# Reading a nanobody interface with a YHS domain protein

A lone tyrosine was the only aromatic residue at this site, a patch of helices, strands and loops on the target, Protein containing YHS domain protein.

Target sequence: MSGTTGQRDRQMPGMTIGVMGSAGGDITAEVREQAYRLGEEIARRGLVLLTGACPGIPQESVKGASAHGGLVVGISPALDFAEHVQRYHSPTRGYNAIVYTGSGLMGREIENIRSSDAVVFISGRVGTLGEFAIAYDEGNIIGLLRGSGGITDHLPEIIQKLAKRTRAIVCIDDDPIGLLDQLEKVYRERERPQQLKLLTQHNPDGVEEGNGGQADAVQGQPA

Starting nanobody sequence: EVQLVESGGGLVQPGGSLRLSCAASGRSLIYDTLAWYRQAPGKGRELVAGININGSTKYADSVKGRFTISRDNAKNTLYLQMNSLRPEDTAVYYCAATNIMITDLEYLSEELLDYWGQGTLVTVSS

In silico complex, binder last:
Amino acid sequence: MSGTTGQRDRQMPGMTIGVMGSAGGDITAEVREQAYRLGEEIARRGLVLLTGACPGIPQESVKGASAHGGLVVGISPALDFAEHVQRYHSPTRGYNAIVYTGSGLMGREIENIRSSDAVVFISGRVGTLGEFAIAYDEGNIIGLLRGSGGITDHLPEIIQKLAKRTRAIVCIDDDPIGLLDQLEKVYRERERPQQLKLLTQHNPDGVEEGNGGQADAVQGQPA
Amino acid sequence: EVQLVESGGGLVQPGGSLRLSCAASGRSLIYDTLAWYRQAPGKGRELVAGININGSTKYADSVKGRFTISRDNAKNTLYLQMNSLRPEDTAVYYCAATNIMITDLEYLSEELLDYWGQGTLVTVSS
């Protein structure tokens, strides 16, 4: 039973890769190509690409994934499509769906990170550092694209100095393909078995509300 | 590209001490998660000790208080000081590394370690 067969008739979402990085500024052509290649490979492997629906590095990954038929979801800070386009000037191209959170730029970061099975950081500035802090403290599987510049290239030293122990597992590679290989390996070894264990006593269609209200929905599930 | 070479193994009497070294070449291991594993004759490979980027350590219960893992980043070298050796410590000892950063070593597993040395034999015999 291989993890590669989970795309049909799944009991849980496919592995979701969040991609974080600079929404602007000086992004080199080389770094843009690395983000594109990452998105391309996410799609080729049948994984889900998740972004904050922002321009720059995240949108480069969307271009790569959408060009190869990938499943791409954006987590927008906006309340709706109009605000997304008119207030935030956020991308729309290449997304299969955009979730309009209304949480604002910083608030949406939590939803984005928690909805990702692994989070990849590419280049970036202070916003990217904030996203890293959330991912690290939440214990995510984290990928750092080494050589992409920006804050990402400094994160290993920051981790060393923090001395805080978390569940986070941090993979580092200068090649997006190799980085994705590491992320999938960690996910398969560590997170997927725990997720499957949680599902053994779970109805994948959920438990319908009874006449007595929502609280009764969990009575059939042992602790 | 990364090569790990263990040294310091040998024959020692029970109660004796040995210090194993693992010299790394190919790149700096300053951010790596590093570990010692061992394999006794006829048994599977098991973790002896691990050390992470910020100096936190983990030990197998059977070696706690007797073995000390340490690293010297300037020399790109991992060490295992083994004291109060017992016959059951007889094994081939392997140095292992990964560029995956694991800050809580409870989450370290053999499968996450990408680079392995050839091993050095430690024999504890009266």
């Amino acid at each position: 039973m291989s993890g590669t067969t989970g795309q049909r008739d799944r009991q849980m979402p496919g592995m979701t890769i969040g991609v974080m990085g600079s929404a602007g500024g000086d992004i080199t052509a080389e770094v843009r190509e690395q983000a594109y290649r990452l998105g391309e490979e996410i799609a080729r492997r049948g994984l889900v690409l998740l972004t904050g629906a922002c321009p720059g590095i995240p949108q480069e990954s969307v271009k790569g994934a959408s060009a190869h038929g990938g499943l791409v979801v954006g987590i927008s800070p906006a309340l709706d499509f109009a605000e997304h386009v008119q207030r935030y000037h956020s991308p729309t191209r290449g997304y299969n769906a955009i979730v309009y959170t209304g949480s604002g730029l910083m608030g949406r970061e939590i939803e984005n990170i928690r909805s990702s099975d692994a989070v990849v950081f590419i280049s970036g500035r202070v916003g990217t550092l904030g996203e890293f802090a959330i991912a690290y403290d939440e214990g995510n599987i984290i990928g750092l694209l080494r050589g992409s510049g920006g804050i990402t290239d400094h994160l290993p030293e920051i981790i060393q100095k923090l001395a805080k122990r978390t569940r986070a597992i941090v993979c580092i590679d200068d090649d997006p393909i190799g980085l994705l290989d590491q992320l999938e390996k960690v996910y398969r070894e560590r997170e997927r078995p725990q997720q499957l264990k949680l599902l053994t006593q779970h109805n994948p269609d959920g438990v319908e509300e009874g006449n007595g209200g929502q609280a009764d929905a969990v009575q059939g599930q042992p602790a | 590209e990364v090569q790990l070479v263990e040294s310091g193994g040998g024959l020692v009497q029970p109660g004796g001490s040995l210090r194993l070294s693992c010299a790394a070449s190919g790149r700096s291991l300053i951010y790596d998660t590093l570990a010692w594993y061992r394999q006794a004759p006829g048994k599977g490979r098991e973790l002896v000790a691990g050390i992470n980027i910020n100096g936190s350590t983990k030990y197998a219960d059977s070696v706690k208080g007797r073995f000390t893992i340490s690293r010297d980043n300037a020399k790109n070298t991992l060490y295992l000081q083994m004291n109060s050796l017992r016959p059951e410590d007889t094994a081939v000892y392997y140095c292992a590394a990964t560029n995956i950063m694991i800050t809580d070593l409870e989450y370290l597993s053999e499968e996450l370690l990408d680079y392995w040395g050839q091993g050095t034999l430690v024999t504890v015999s009266s």

Every structure here was predicted, and every statement about binding was inferred from those models without measurement. Numbering runs sequentially along each chain, not by an antibody scheme. Residues named from Tyr136 upward belong to the target, and lower numbers to the binder.

The nanobody initially laid its third binding loop, CDR3, along the target strand from Ile169 to Ile172, while CDR1 and CDR2 met the helix bearing Pro156 and Gln160. Each trial modified the template, the best design so far, and substitutions were carried forward only where stated.

## Trial 1: p.Leu112His

Predicted affinity fell with p.Leu112His. In CDR3, Leu112 had rested against the target's helical Val186, whereas histidine only grazed Ile169 and Glu189. A polar ring was probably a poor replacement for that hydrophobic contact.

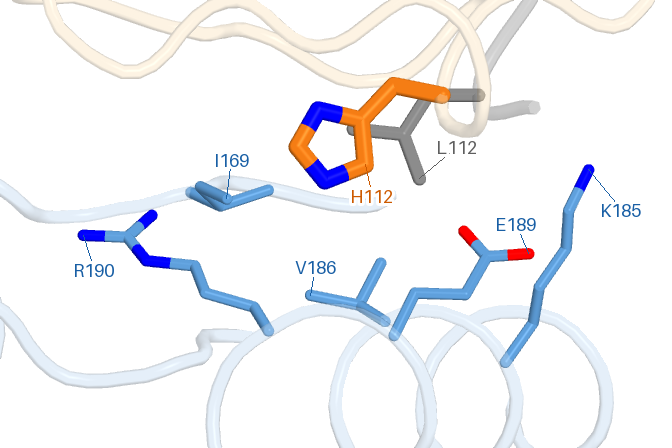
Binder p.Leu112His (old side chain gray, new orange) beside target Ile169, Val186 and Glu189 (blue). Only one of the repeated predictions is pictured each time, with dashes for its possible hydrogen bonds; the description keeps to bonds found in a majority of the models.

## Trial 2: p.Tyr31Phe/p.Ile100Pro

The calculation disfavored p.Tyr31Phe/p.Ile100Pro. Phe31 in CDR1 still met Pro156 and Glu157, and Pro100 in CDR3 still met Cys171, so the contacts did not explain the decline. Proline may have constrained the loop, but neither substitution was tested alone.

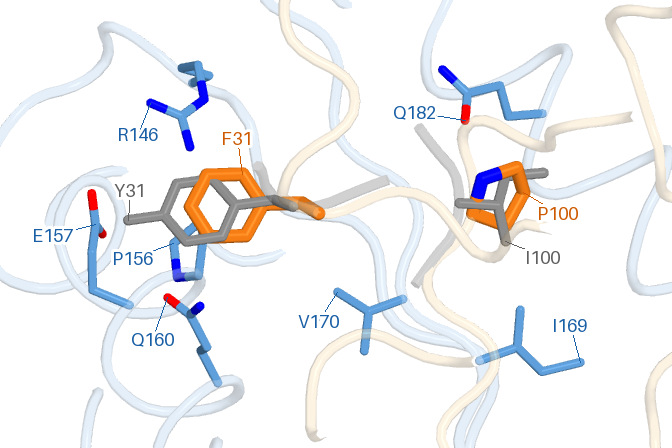
Binder p.Tyr31Phe/p.Ile100Pro with target Pro156, Glu157, Ile169 and Val170.

## Trial 3: p.Asn99Trp/p.Ile102Leu

Predicted binding was far weaker after p.Asn99Trp/p.Ile102Leu. In CDR3, Asn99 had hydrogen-bonded to the Ile172 backbone, and Ile102 had leaned on Ile169. The variant could not be placed reliably on the target, so crowding by tryptophan remained only a guess.

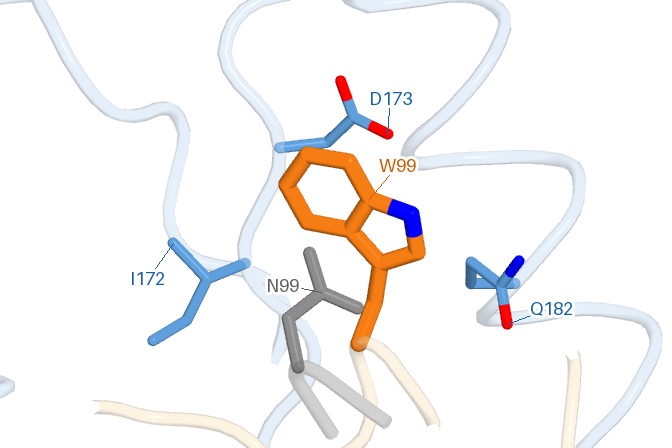
Binder p.Asn99Trp with target Ile172, Asp173 and Gln182.

## Trial 4: p.Met101Phe

The substitution p.Met101Phe was predicted to be harmful. Met101 in CDR3 had bridged helix and strand, touching Pro156, Ile159, Val170 and Ile172. Phenylalanine kept the backbone hydrogen bond with Val170 but lost Pro156 and Ile172, suggesting that a flat ring fitted this hydrophobic patch less well.

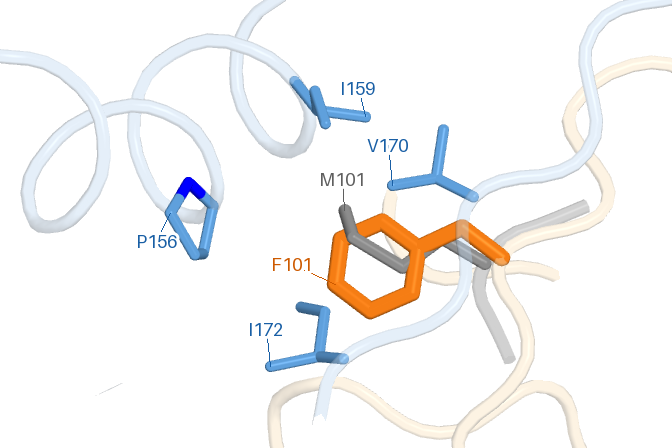
Binder p.Met101Phe among target Pro156, Ile159, Val170 and Ile172.

## Trial 5: p.Asp104Gln

With p.Asp104Gln, predicted affinity stayed about level. This CDR3 position traded its salt bridge with Arg165 for a hydrogen bond to that residue's backbone and packing against Arg165 and Thr166. Together with new hydrogen bonds from binder Asn54 and Ser56, these may have offset the lost charge pair.

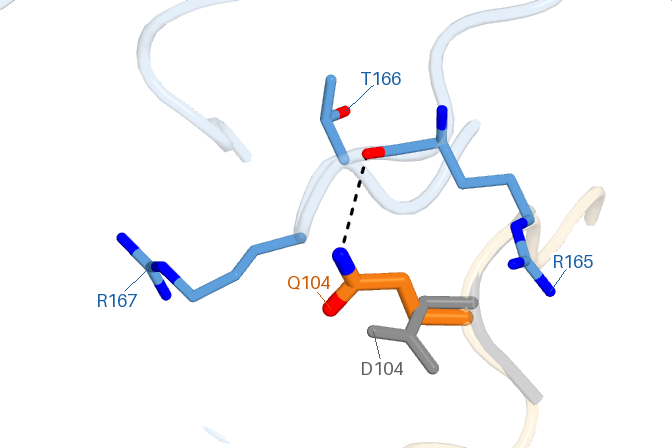
Binder p.Asp104Gln beside target Arg165, Thr166 and Arg167.

## Trial 6: p.Tyr31Asp/p.Asn99Thr/p.Met101Ile

The combination p.Tyr31Asp/p.Asn99Thr/p.Met101Ile was predicted to be harmless, though no improvement. Ile101 reproduced methionine's contacts, while Asp31 lost most of the tyrosine's packing and Thr99 lost the bond to Ile172. Binder Asn54 gained contact with Gln160, but whether that compensated was unclear.

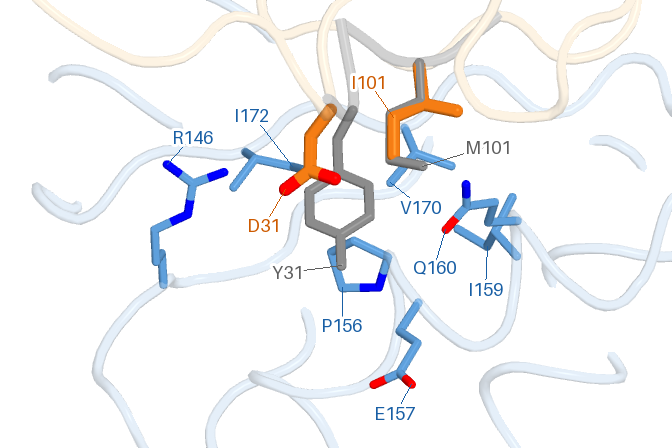
Binder p.Tyr31Asp/p.Met101Ile with target Arg146, Pro156, Ile159 and Val170.

## Trial 7: p.Tyr31Phe/p.Asn99Phe/p.Thr103Phe

Predicted binding was essentially unchanged by p.Tyr31Phe/p.Asn99Phe/p.Thr103Phe. In CDR3, Phe103 gave up threonine's hydrogen bond to Thr166 but lay against Tyr136, Ile159, Thr166 and Val170. Phe31 additionally reached Gln160, while Phe99 lost the bond to Ile172. Added packing and lost hydrogen bonds may have cancelled.

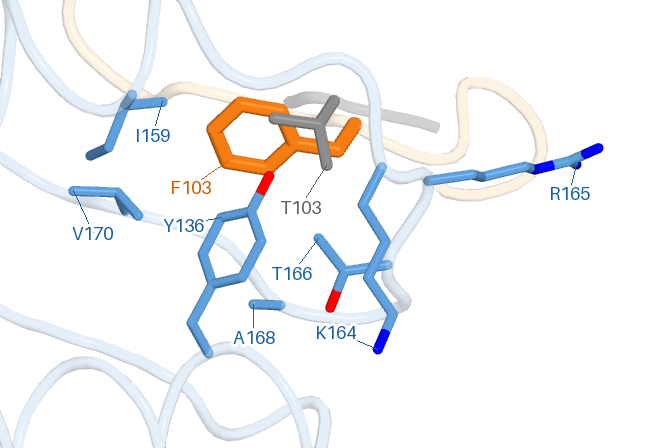
Binder p.Thr103Phe near target Tyr136, Ile159, Thr166 and Val170.

## Trial 8: p.Ile102Val/p.Tyr107Thr/p.Asp114Leu

Together, p.Ile102Val/p.Tyr107Thr/p.Asp114Leu lowered predicted affinity. Each CDR3 change removed something: Val102 no longer reached Ile169, Thr107 lost the ring's packing against Arg167 and Arg190, and Leu114 touched Lys185 without a salt bridge. Any of these losses could have contributed.

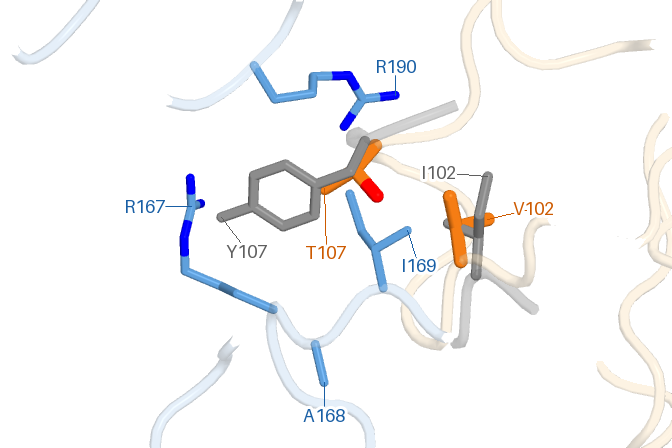
Binder p.Ile102Val/p.Tyr107Thr with target Arg167, Ala168, Ile169 and Arg190.

## Trial 9: p.Thr103Ile

Predicted affinity rose with p.Thr103Ile, which entered the template. Isoleucine lost threonine's hydrogen bond to the Thr166 backbone but nestled against Tyr136 and Thr166. Neighboring Asp104 now paired its backbone with Thr166, and Asn54 met Gln160. A nonpolar side chain probably suited the tyrosine ring, while the target loop still found a hydrogen-bond partner.

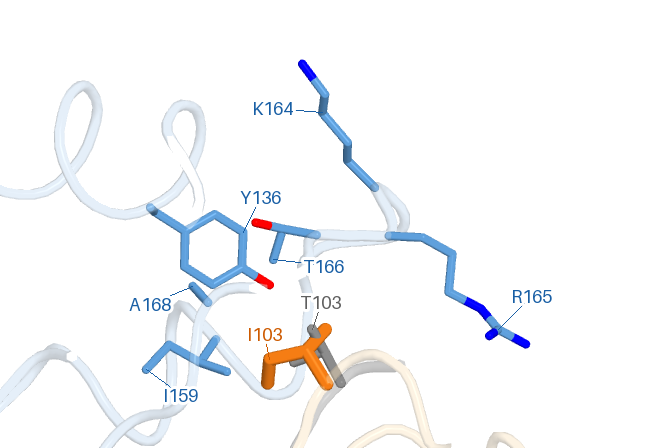
Binder p.Thr103Ile near target Tyr136, Thr166 and Ala168.

## Trial 10: p.Asn54Gln/p.Met101Ile

The calculation favored p.Asn54Gln/p.Met101Ile, and both were carried forward. In CDR2, Gln54 kept asparagine's contacts with Gln160 and the Leu162 backbone, adding hydrogen bonds to Tyr136 and the Ile159 backbone. Ile101 lost Pro156, while Ile103 gained backbone pairing with Ala168. The longer amide was a plausible source of the gain, although it was not tested alone.

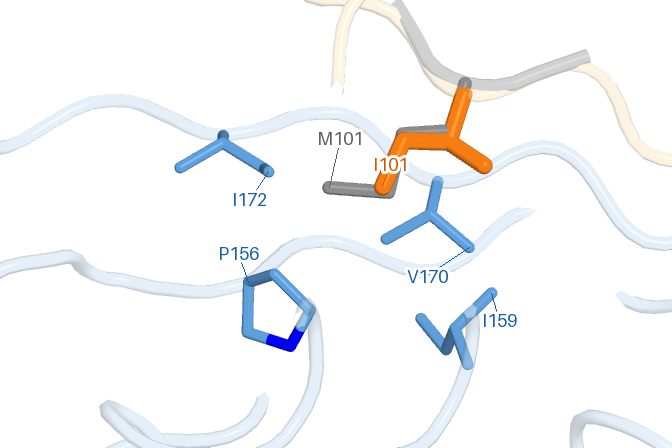
Binder p.Met101Ile among target Pro156, Ile159, Val170 and Ile172.

## Trial 11: p.Gln54Arg

Predicted binding was weaker with p.Gln54Arg. Arginine stayed against Gln160 and bonded to the Ala163 backbone, but abandoned Tyr136, Ile159 and Leu162. Binder Ile103 also lost its pairing with Ala168. An amide can both donate and accept hydrogen bonds, which probably suited this spot better than arginine's long, donor-only side chain.

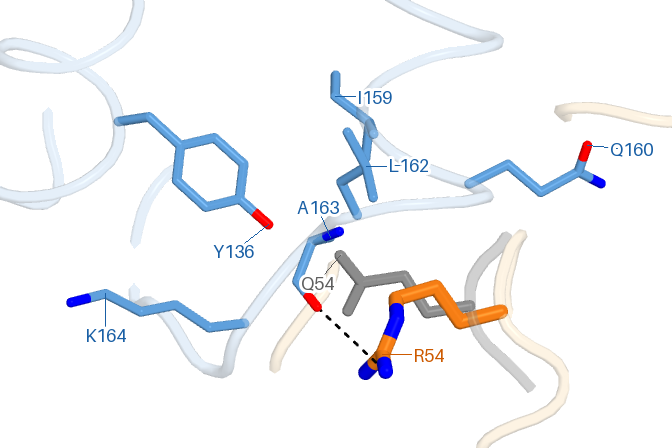
Binder p.Gln54Arg with target Tyr136, Gln160, Leu162 and Ala163.

## Trial 12: p.Ile53Leu/p.Ile100Gln

The pair p.Ile53Leu/p.Ile100Gln was predicted to be harmful. Leu53 in CDR2 preserved contact with Ile159 and Gln160. Gln100 kept Cys171 but lost Val186, and the salt bridge from binder Asp114 to Lys185 disappeared. Placing a polar group against a hydrophobic surface seemed the likelier cause.

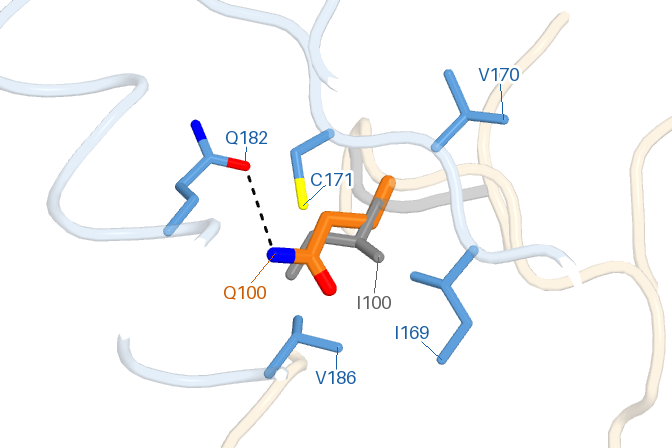
Binder p.Ile100Gln beside target Cys171, Gln182 and Val186.

## Trial 13: p.Ile101Trp

Predicted affinity fell after p.Ile101Trp. Tryptophan kept isoleucine's partners and added Pro156 and Gln160, but binder Tyr31 lost Pro156 and Glu157, and Asn99 lost its bond to Ile172. The large ring apparently gained contacts at its neighbors' expense.

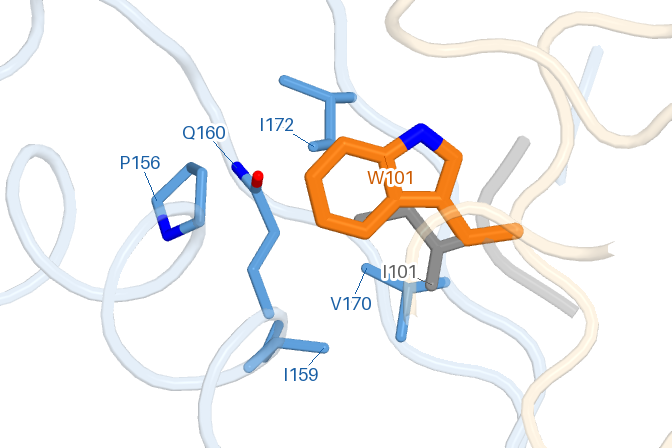
Binder p.Ile101Trp among target Pro156, Gln160, Val170 and Ile172.

## Trial 14: p.Ile53Leu/p.Ile101Met/p.Glu111Arg

Predicted binding was stronger with p.Ile53Leu/p.Ile101Met/p.Glu111Arg, which became the template. In CDR3, Glu111 had held a negative charge near the target's Glu189, whereas arginine formed a salt bridge with it. Leu53 added a backbone hydrogen bond to Gln160, and Met101 regained Pro156 while losing Ile159. Turning repulsion into attraction offered the simplest explanation, though the effects were not separated.

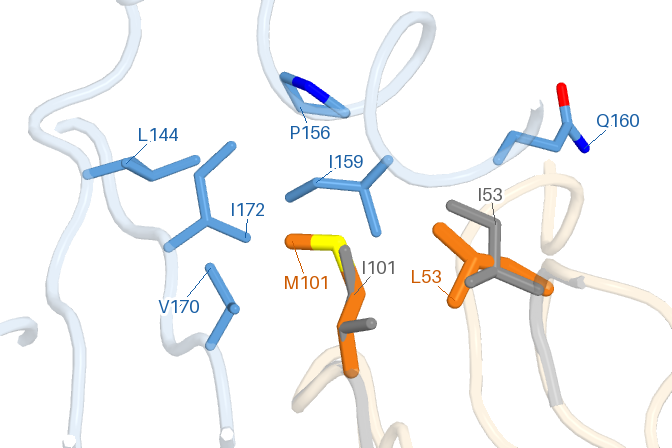
Binder p.Ile53Leu/p.Ile101Met with target Pro156, Ile159, Gln160 and Val170.

## Trial 15: p.Ile103Trp/p.Arg111Lys

The calculation strongly disfavored p.Ile103Trp/p.Arg111Lys. Trp103 spread onto Ile159 and Val170 but lost backbone pairing with Ala168, and binder Gln54 lost its bond to Tyr136. Lys111, although still positive, made no salt bridge with Glu189. Both excess bulk and shorter reach may have mattered.

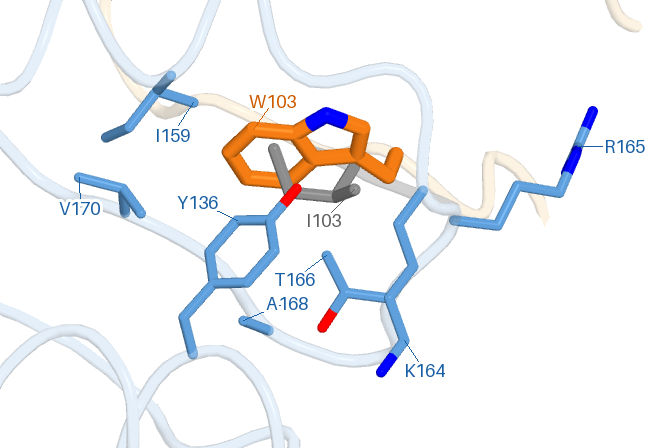
Binder p.Ile103Trp near target Tyr136, Ile159, Ala168 and Val170.

## Trial 16: p.Asn99Asp/p.Ile100Pro

Predicted affinity fell sharply with p.Asn99Asp/p.Ile100Pro. Asp99 lost the hydrogen bonds to Gln182 and the Ile172 backbone, and Pro100 kept Cys171 but lost Val186. Aspartate lacks asparagine's side-chain donor and proline restricts the backbone, so either could have disturbed the fit along the strand.

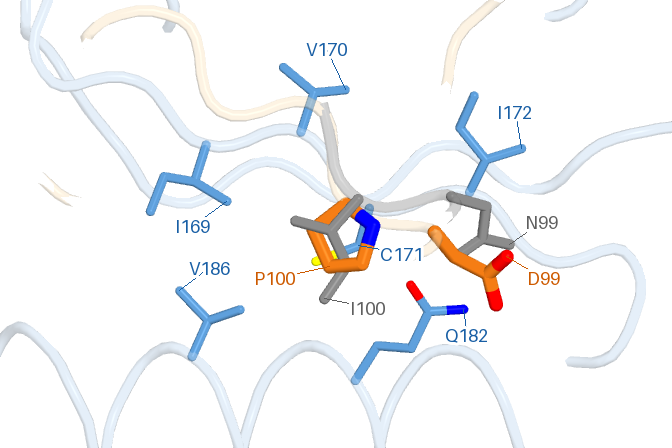
Binder p.Asn99Asp/p.Ile100Pro with target Cys171, Ile172, Gln182 and Val186.

## The resulting design

The best design came from trial 14. It differed from the start by p.Ile53Leu/p.Asn54Gln/p.Thr103Ile/p.Glu111Arg, with far stronger predicted binding and a confidently modelled interface.

Final sequence: EVQLVESGGGLVQPGGSLRLSCAASGRSLIYDTLAWYRQAPGKGRELVAGINLQGSTKYADSVKGRFTISRDNAKNTLYLQMNSLRPEDTAVYYCAATNIMIIDLEYLSERLLDYWGQGTLVTVSS

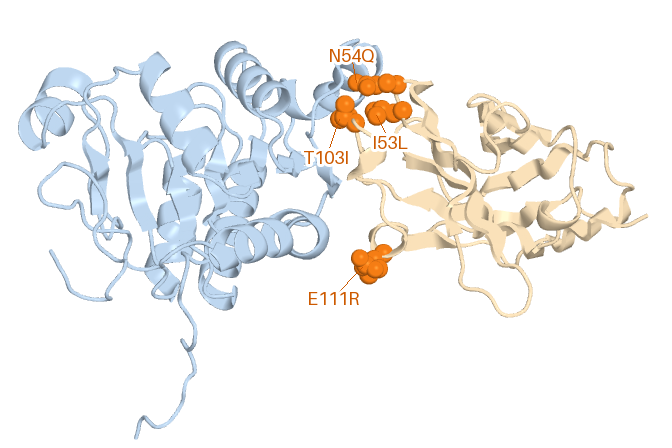
The final complex, with the target pale blue, the binder pale orange and side chains differing from the start as orange spheres.

## What this target wants from a binder

The predictions favored a CDR3 whose backbone at 101, 103 and 104 paired with target Val170, Ala168 and Thr166, supported by aliphatic side chains: isoleucine at 100 and 103, methionine or isoleucine at 101, and leucine at 112. Single substitutions supported the preferences at 101, 103 and 112, and glutamine over arginine at 54.

Around this core, the favored design placed Asn99 by Ile172, Tyr107 against two target arginines, Arg111 opposite Glu189 and Asp114 opposite Lys185, although that evidence came from combined substitutions. Position 31 and the side chain at 104 appeared more tolerant.

The predictions argued against aromatic rings at 101, histidine at 112 and arginine at 54, and less directly against proline or glutamine at 100 and tryptophan at 99 or 103. Across the site, they favored side chains that fitted while leaving their neighbors' hydrogen bonds intact.